Q: The target is an ankyrin repeat domain-containing protein from Paracoccaceae, and the binder is a nanobody, numbered sequentially along its chain. How does the starting design sit?

Target: MNAVVDGDDARVRRLLDDGAEPDDVDKAGWCALHFAAQECSEKMVKMLVKAGANLELREKYGNTPLWRAVSNYRGGAEVISTLLEVGANPDAENKSGVSPRDMANTIANYDTAKFFENY

Starting binder: QVQLQESGGGLVQPGGSLRLSCAASGFFDDDSSVRWYRQAPGEEREFVAFIRGDGSRTNYADSVKGRFTISRDNGKNTLYLQMNSLKPEDTAVYFCVAFGLTDKPSWGQGTQVTVSS

A: Every structure and binding outcome here is computed, and none is measured. The binder's CDR3 and framework lie against helical target residues, including Lys46, Val49, Lys50, Glu85 and Val86. CDR1 and CDR2 hydrogen-bond to the backbone around target Ala51 to Ala53 and form salt bridges with target Arg13, Asp17 and Glu21.

Q: In CDR3, neither Leu101 nor Thr102 steadily touches the target. What would you expect from Leu101→Ile with Thr102→Glu?

A: Expect roughly unchanged binding. The new side chains make no steady contact either, which probably explains it. The starting design remains the incumbent, the best so far.

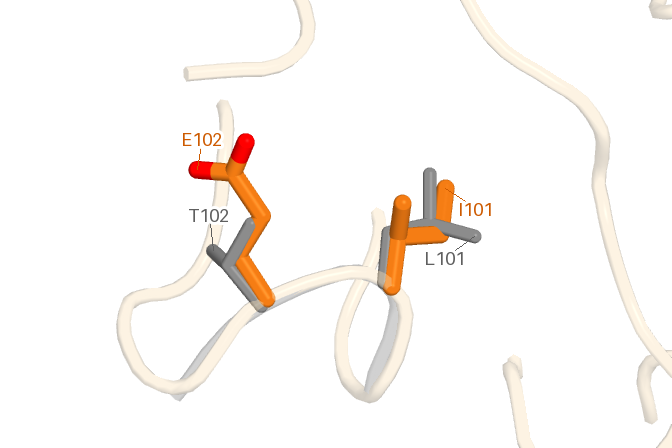
Leu101→Ile and Thr102→Glu, with old side chains gray and new ones orange; target residues, blue in these close-ups, are too distant to appear. Dashes in these pictures mark polar contacts in a single prediction; the text follows the consensus of the predictions, so the two can differ.

Q: Arg57 in CDR2 pairs with target Glu21, rests on Pro22 and hydrogen-bonds to Ala51's backbone. Asp103 in CDR3 has no steady partner. Is Arg57→Leu with Asp103→Glu worth keeping?

A: No, predicted binding declines sharply, and no reliable pose emerges. Leucine offers neither arginine's charge nor its hydrogen bonds, a plausible cause, though the edits are not separated.

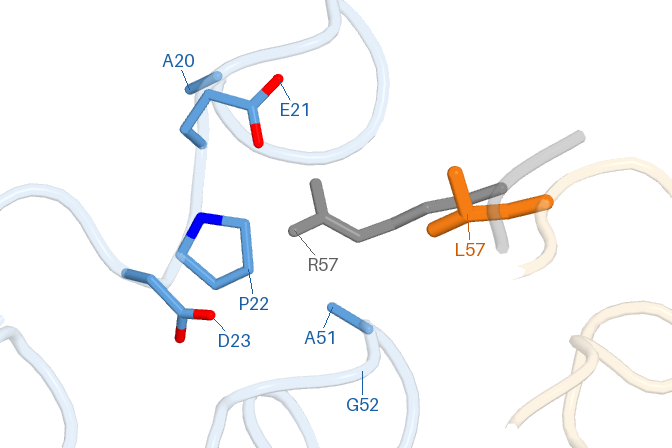
Arg57→Leu near target Glu21, Pro22 and Ala51.

Q: Arg35 in CDR1 hydrogen-bonds to the backbone of target Val49 and Ala53. Does Arg35→Gly, with Arg57→Met at the Glu21 contact, improve predicted affinity?

A: No, predicted affinity drops steeply and the placement becomes uncertain. Both edits remove donors suited to backbone carbonyls, so either could be responsible.

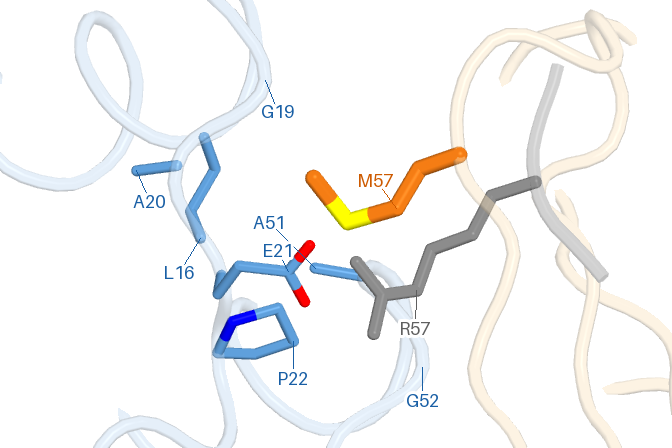
Arg57→Met near target Glu21, Pro22 and Ala51.

Q: Phe99 in CDR3 lies against target Lys46, Val49, Lys50, Thr82 and Val86, and Asn59 in CDR2 bonds to the backbone of target Gly52. Would a candidate with Arg35→Ile, Asn59→Gln, Phe99→Asn and Asp103→Glu be predicted to bind less well than the incumbent?

A: Yes, it is predicted to bind far less well, without a dependable pose. Losing both the ring's broad nonpolar surface and Arg35's hydrogen bonds is a likely reason.

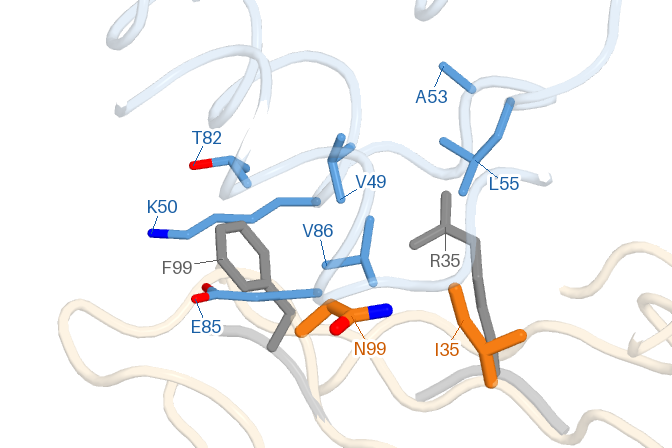
Phe99→Asn and Arg35→Ile, laid onto the earlier design's pose, near target Val49, Ala53 and Val86.

Q: Pro105 in CDR3 sits against target Glu85 and Val86. Does Pro105→Met, with Arg35→Trp at the backbone contact, sacrifice predicted binding strength?

A: Yes, much predicted strength is sacrificed, and no pose is convincing. Tryptophan cannot reproduce arginine's reach and multiple donors, and methionine may crowd the helix.

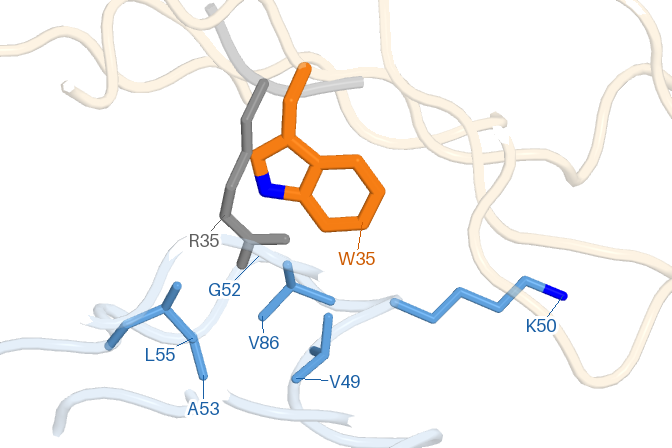
Arg35→Trp near target Val49, Ala53 and Leu55.

Q: Where does Leu101→Ile with Pro105→Ala, again at target Glu85 and Val86, land relative to the incumbent?

A: Above it in the predictions, so both edits carry forward. Ala105 keeps the packing and adds a backbone hydrogen bond to Glu85, plausibly through the amide hydrogen that proline lacks. Ile101 makes no steady contact, though neither edit is tested alone. The binder's Asp103 gains a salt bridge with target Lys50, while its Trp107 loses packing against Glu85.

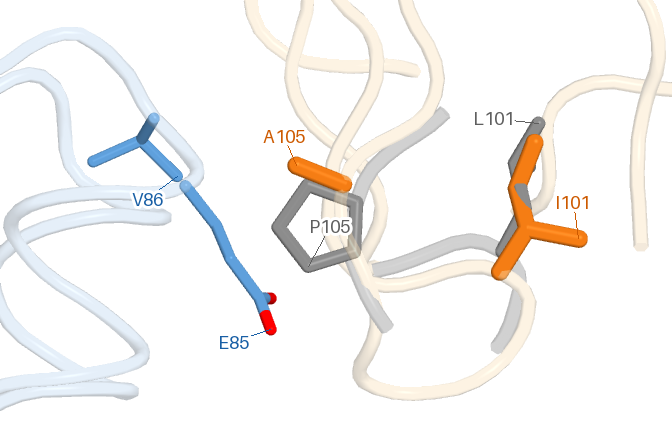
Pro105→Ala and Leu101→Ile, with target Glu85 and Val86.

Q: Arg57 now bonds to the backbone of target Ala20 and Ala51 and pairs with Glu21. Lys104 in CDR3 only grazes target Glu85. What would you expect from Arg57→Lys with Lys104→Arg?

A: Expect about the same binding, so the incumbent stays. Arg104 lies against Glu85 and forms a salt bridge, but Lys57 keeps only the Ala51 bond and the binder's Asp103 loses its bridge. Gains and losses may cancel.

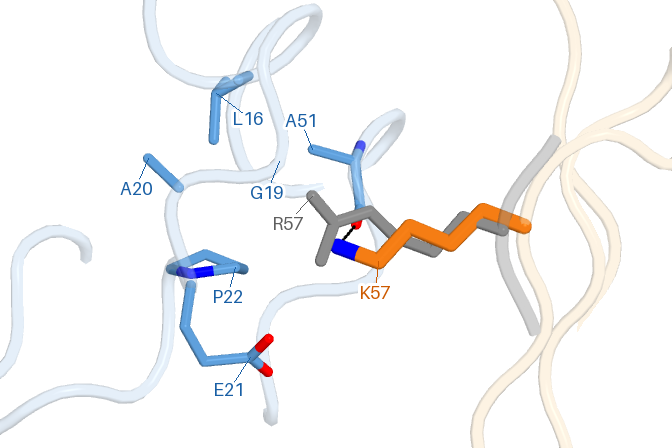
Arg57→Lys near target Ala20, Glu21 and Ala51.

Q: Arg52 in CDR2 now just brushes target Asp17 and Lys50, Asp103 pairs with Lys50, and Arg35 and Phe99 sit as before. Is Arg35→Lys with Arg52→His, Phe99→Tyr and Asp103→Glu worth adopting?

A: No, predicted binding falls far and the pose is unresolved. Lysine may not span both backbone sites as Arg35 does, and tyrosine brings a hydroxyl to a largely nonpolar patch, but blame cannot be assigned.

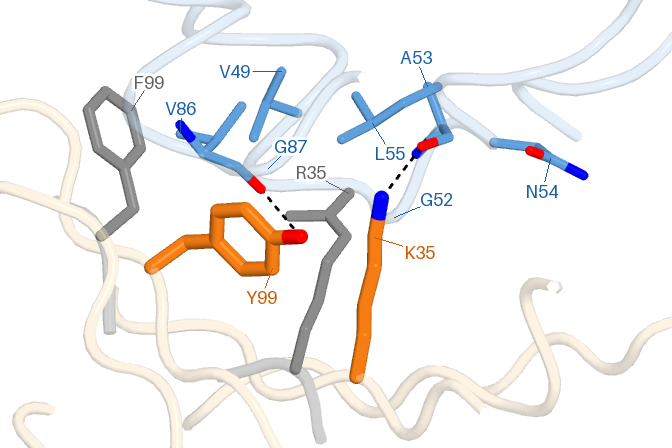
Phe99→Tyr and Arg35→Lys near target Val49, Ala53 and Val86.

Q: Val97, at the base of CDR3, lightly touches target Glu85 and Val86. Does Val97→Pro, with Arg52→Ile near target Asp17, improve predicted affinity?

A: No, predicted affinity drops a long way, with no trustworthy pose. Such faint contacts do not explain that. Proline may distort the strand leading into CDR3.

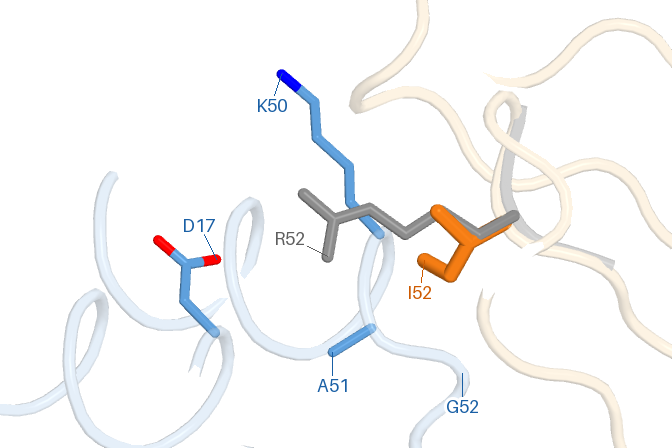
Arg52→Ile, laid onto the earlier design's pose, near target Asp17 and Lys50.

Q: Asn59 bonds to the backbone of target Gly52, and Asp103 pairs with target Lys50. Would Asn59→Leu with Asp103→His be expected to bind less well?

A: Yes, much less well in the predictions. Leu59 merely skims Gly52 and His103 has no steady partner. Losing both polar links probably contributes.

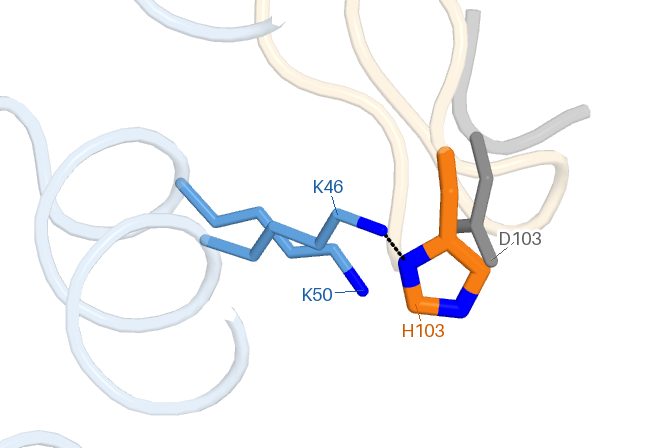
Asp103→His near target Lys46 and Lys50.

Q: Phe50 in CDR2 covers target Lys50, Ala51 and Gly52. Does Phe50→Gln sacrifice predicted strength when joined by Arg57→Ile, Phe99→Ile and Ala105→Asn, at the Glu21, Val49 and Glu85 contacts?

A: Yes, predicted strength falls heavily, and the binder finds no settled position. Removing two aromatic rings and a positive charge probably strips away too much of the interface.

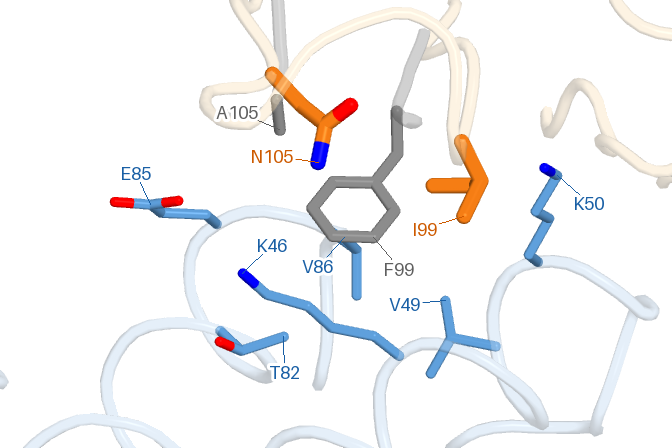
Phe99→Ile and Ala105→Asn near target Val49, Glu85 and Val86.

Q: Gly100 in CDR3 grazes target Lys50. Arg52 and Lys104 touch the target only lightly, and Thr102 has no steady contact. Where does Arg52→Asn with Gly100→Ser, Thr102→Glu and Lys104→Arg land?

A: Above the incumbent, as modelled, and all four carry forward. Arg104 packs against target Glu85 and bridges to it, Asn52 brushes Lys50, and Ser100 and Glu102 have no steady partners. The binder's Ile101 now rests on target Lys46 and Lys50, and its Asp31 takes over the Lys50 bridge from Asp103. Ala105 loses its hydrogen bond. CDR3 may be seated better, but no single edit can be credited.

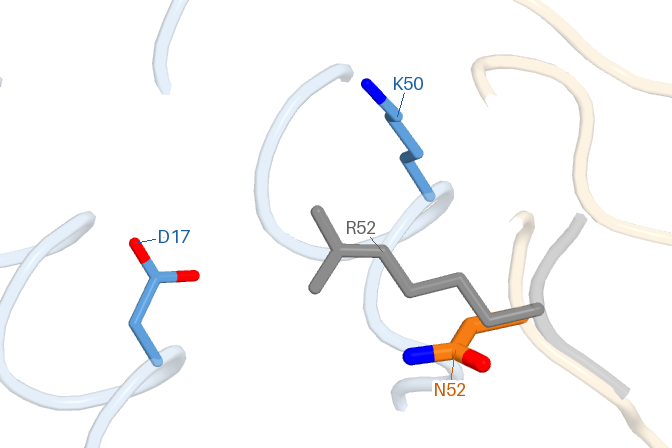
Arg52→Asn near target Asp17 and Lys50.

Q: Arg57 now bonds to the backbone of target Leu16 and Ala20. Phe50, Ile101 and Ala105 pack as just described. What would you expect from Phe50→Tyr, Arg57→Leu, Ile101→Met and Ala105→His?

A: Expect far weaker binding, with no reliable pose. Position 57 again loses its donors, and histidine may be too bulky beside target Val86.

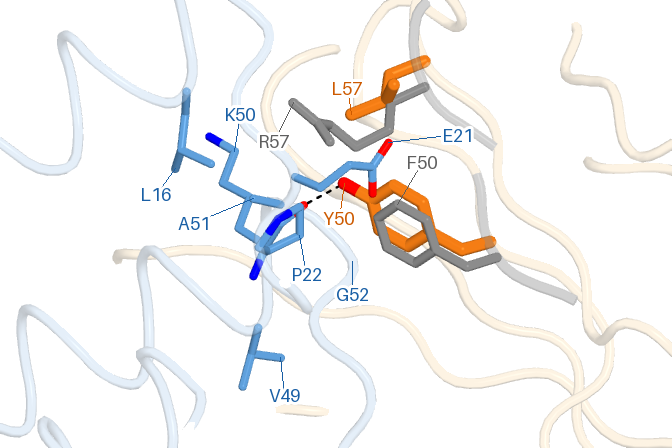
Phe50→Tyr and Arg57→Leu near target Glu21, Lys50 and Ala51.

Q: Asn52 brushes target Lys50, and Phe99 still covers the patch around target Val49 and Val86. Is Asn52→Leu with Phe99→Glu worth keeping?

A: No, predicted binding declines greatly and the pose is uncertain. Despite the nearby lysines, a carboxylate against two valines is probably costly.

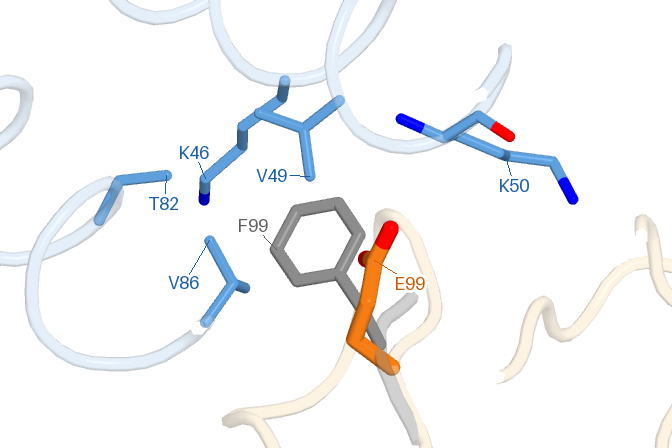
Phe99→Glu near target Lys46, Val49, Lys50 and Val86.

Q: Ser33 in CDR1, Phe50 and Ile101 all lean on target Lys50, while Asn59 now only skims Gly52. Does Ser33→Tyr with Phe50→Met, Asn59→Thr and Ile101→Tyr improve predicted affinity?

A: No, predicted affinity drops sharply, leaving no credible pose. Two tyrosines may crowd Lys50 while the flat ring at position 50 is lost.

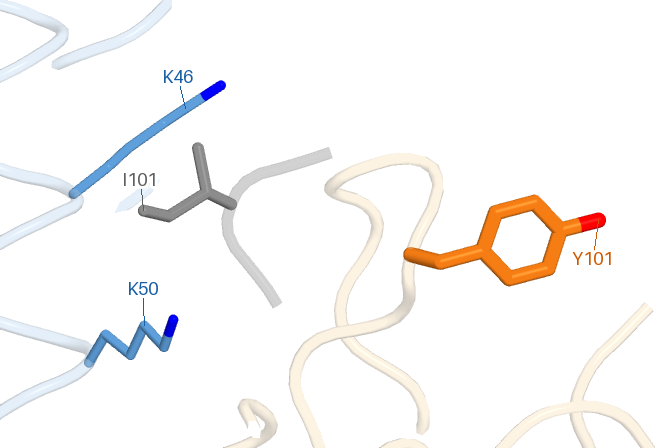
Ile101→Tyr, laid onto the earlier design's pose, near target Lys46 and Lys50.

Q: Ser32 in CDR1 has no steady partner, and Arg57 bonds to the backbone of target Leu16 and Ala20. Would Ser32→Tyr with Arg57→Lys be predicted to bind less well?

A: No, it is predicted to bind better and becomes the incumbent. Lys57 pairs with target Glu21 and bonds to Ala51's backbone, and the binder's Ser33 gains a bond to the backbone of target Lys50. Tyr32 makes no steady contact. Lys57 brought no gain in its earlier pairing, so its surroundings, or an indirect effect of Tyr32, may matter.

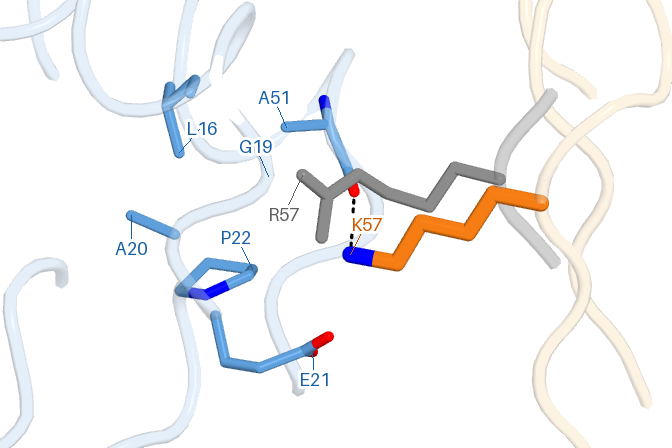
Arg57→Lys near target Leu16, Ala20, Glu21 and Ala51.

Q: Asp31 in CDR1 bridges to target Lys50, while Ser33 leans on that lysine and bonds to its backbone. Does Asp31→Trp with Ser33→Asp sacrifice predicted strength?

A: Yes, a great deal of predicted strength. Trp31 makes a backbone hydrogen bond to Lys50, but Asp33 hardly reaches it, so the bridge is not replaced. The binder's Arg35, Phe99 and Ala105 also lose packing on target Val49, Lys50 and Val86 respectively, suggesting wider loosening.

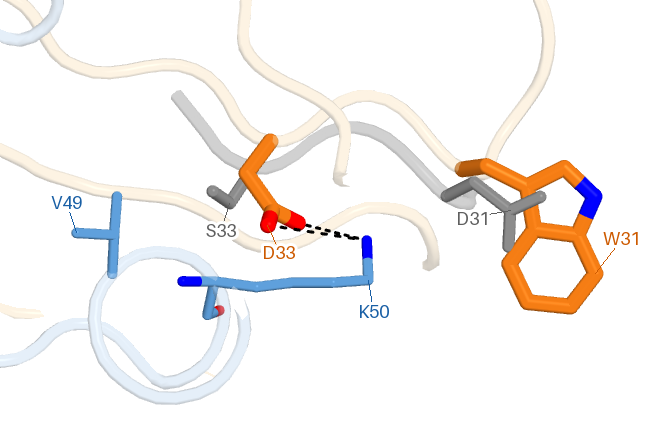
Ser33→Asp and Asp31→Trp near target Val49 and Lys50.

Q: Phe50 covers target Lys50 to Gly52, and Ala105 sits against Glu85 and Val86. Where does Phe50→Asp with Ala105→Leu land?

A: Far below the incumbent in the predictions, with no settled pose. Aspartate cannot supply the ring's flat surface, and leucine may overfill position 105.

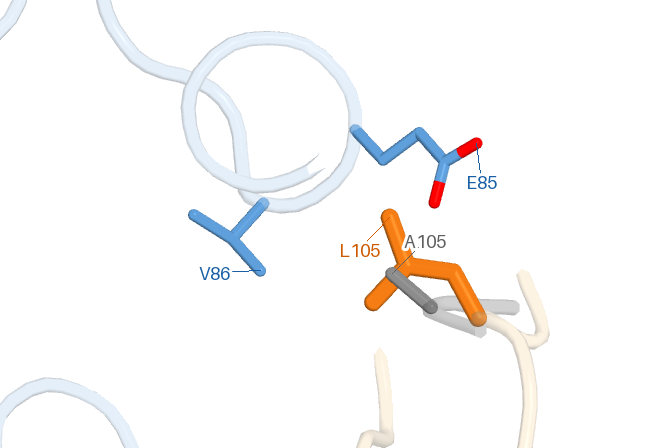
Ala105→Leu near target Glu85 and Val86.

Q: Ile101 now touches target Lys46, Met47 and Lys50, and Phe50 sits as before. What would you expect from Phe50→Ile with Ile101→Val?

A: Expect weaker binding. Ile50 retains only target Gly52, and Val101 loses Met47. The binder's Arg35 picks up target Leu55 and its Lys57 picks up Gly19, but these apparently do not offset the lost packing. The incumbent stays.

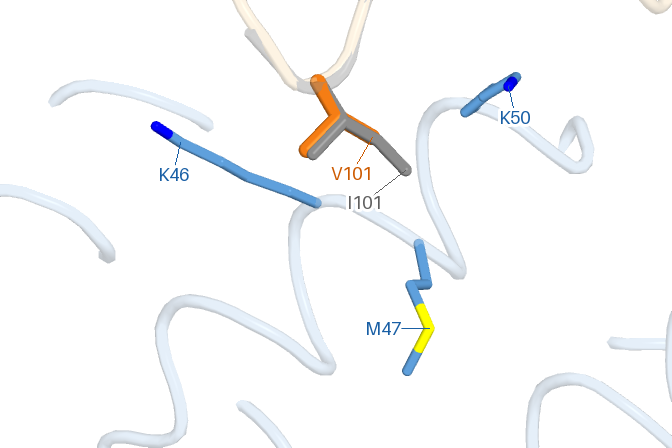
Ile101→Val near target Lys46, Met47 and Lys50.

Q: Which design is best overall?

A: The one carrying Ser32→Tyr, Arg52→Asn, Arg57→Lys, Gly100→Ser, Leu101→Ile, Thr102→Glu, Lys104→Arg and Pro105→Ala. It is predicted to bind far better than the start, and its modelled interface is confident.

Final binder: QVQLQESGGGLVQPGGSLRLSCAASGFFDDDYSVRWYRQAPGEEREFVAFINGDGSKTNYADSVKGRFTISRDNGKNTLYLQMNSLKPEDTAVYFCVAFSIEDRASWGQGTQVTVSS

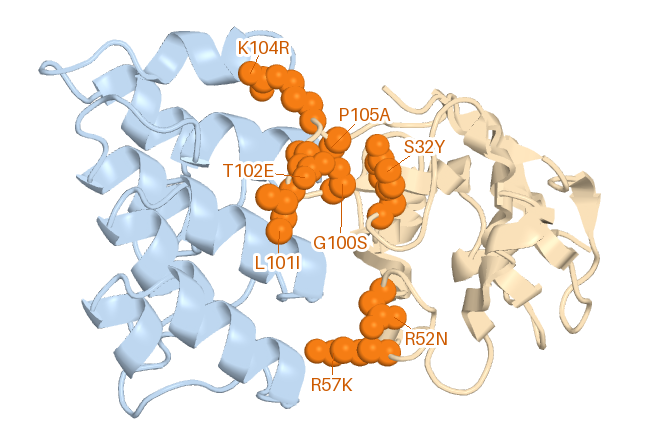
The final complex, with the target pale blue, the binder pale orange and side chains that differ from the start as orange spheres.

Q: What does this target want from a binder?

A: The predictions favor nonpolar cover for its helices: Phe99 over target Val49 and Val86, Phe50 over Lys50 to Gly52, Ile101 against Lys46 and Met47, and a small residue at binder position 105. Around these they favor polar partners: Arg35 for the backbone of target Val49 and Ala53, Asp31 and Ser33 for Lys50, lysine or arginine at binder position 57 for the loop around Glu21, and Arg104 for Glu85. Framework residues Tyr37, Glu44 and Trp107, never edited, add hydrogen bonds to target Val86, Asn89 and Glu85 respectively.

They disfavor replacing Arg35 or either of those phenylalanines, putting a nonpolar side chain at 57, or adding bulk at 105. Each of those edits comes in combination with others, so these are recurring patterns and not isolated effects.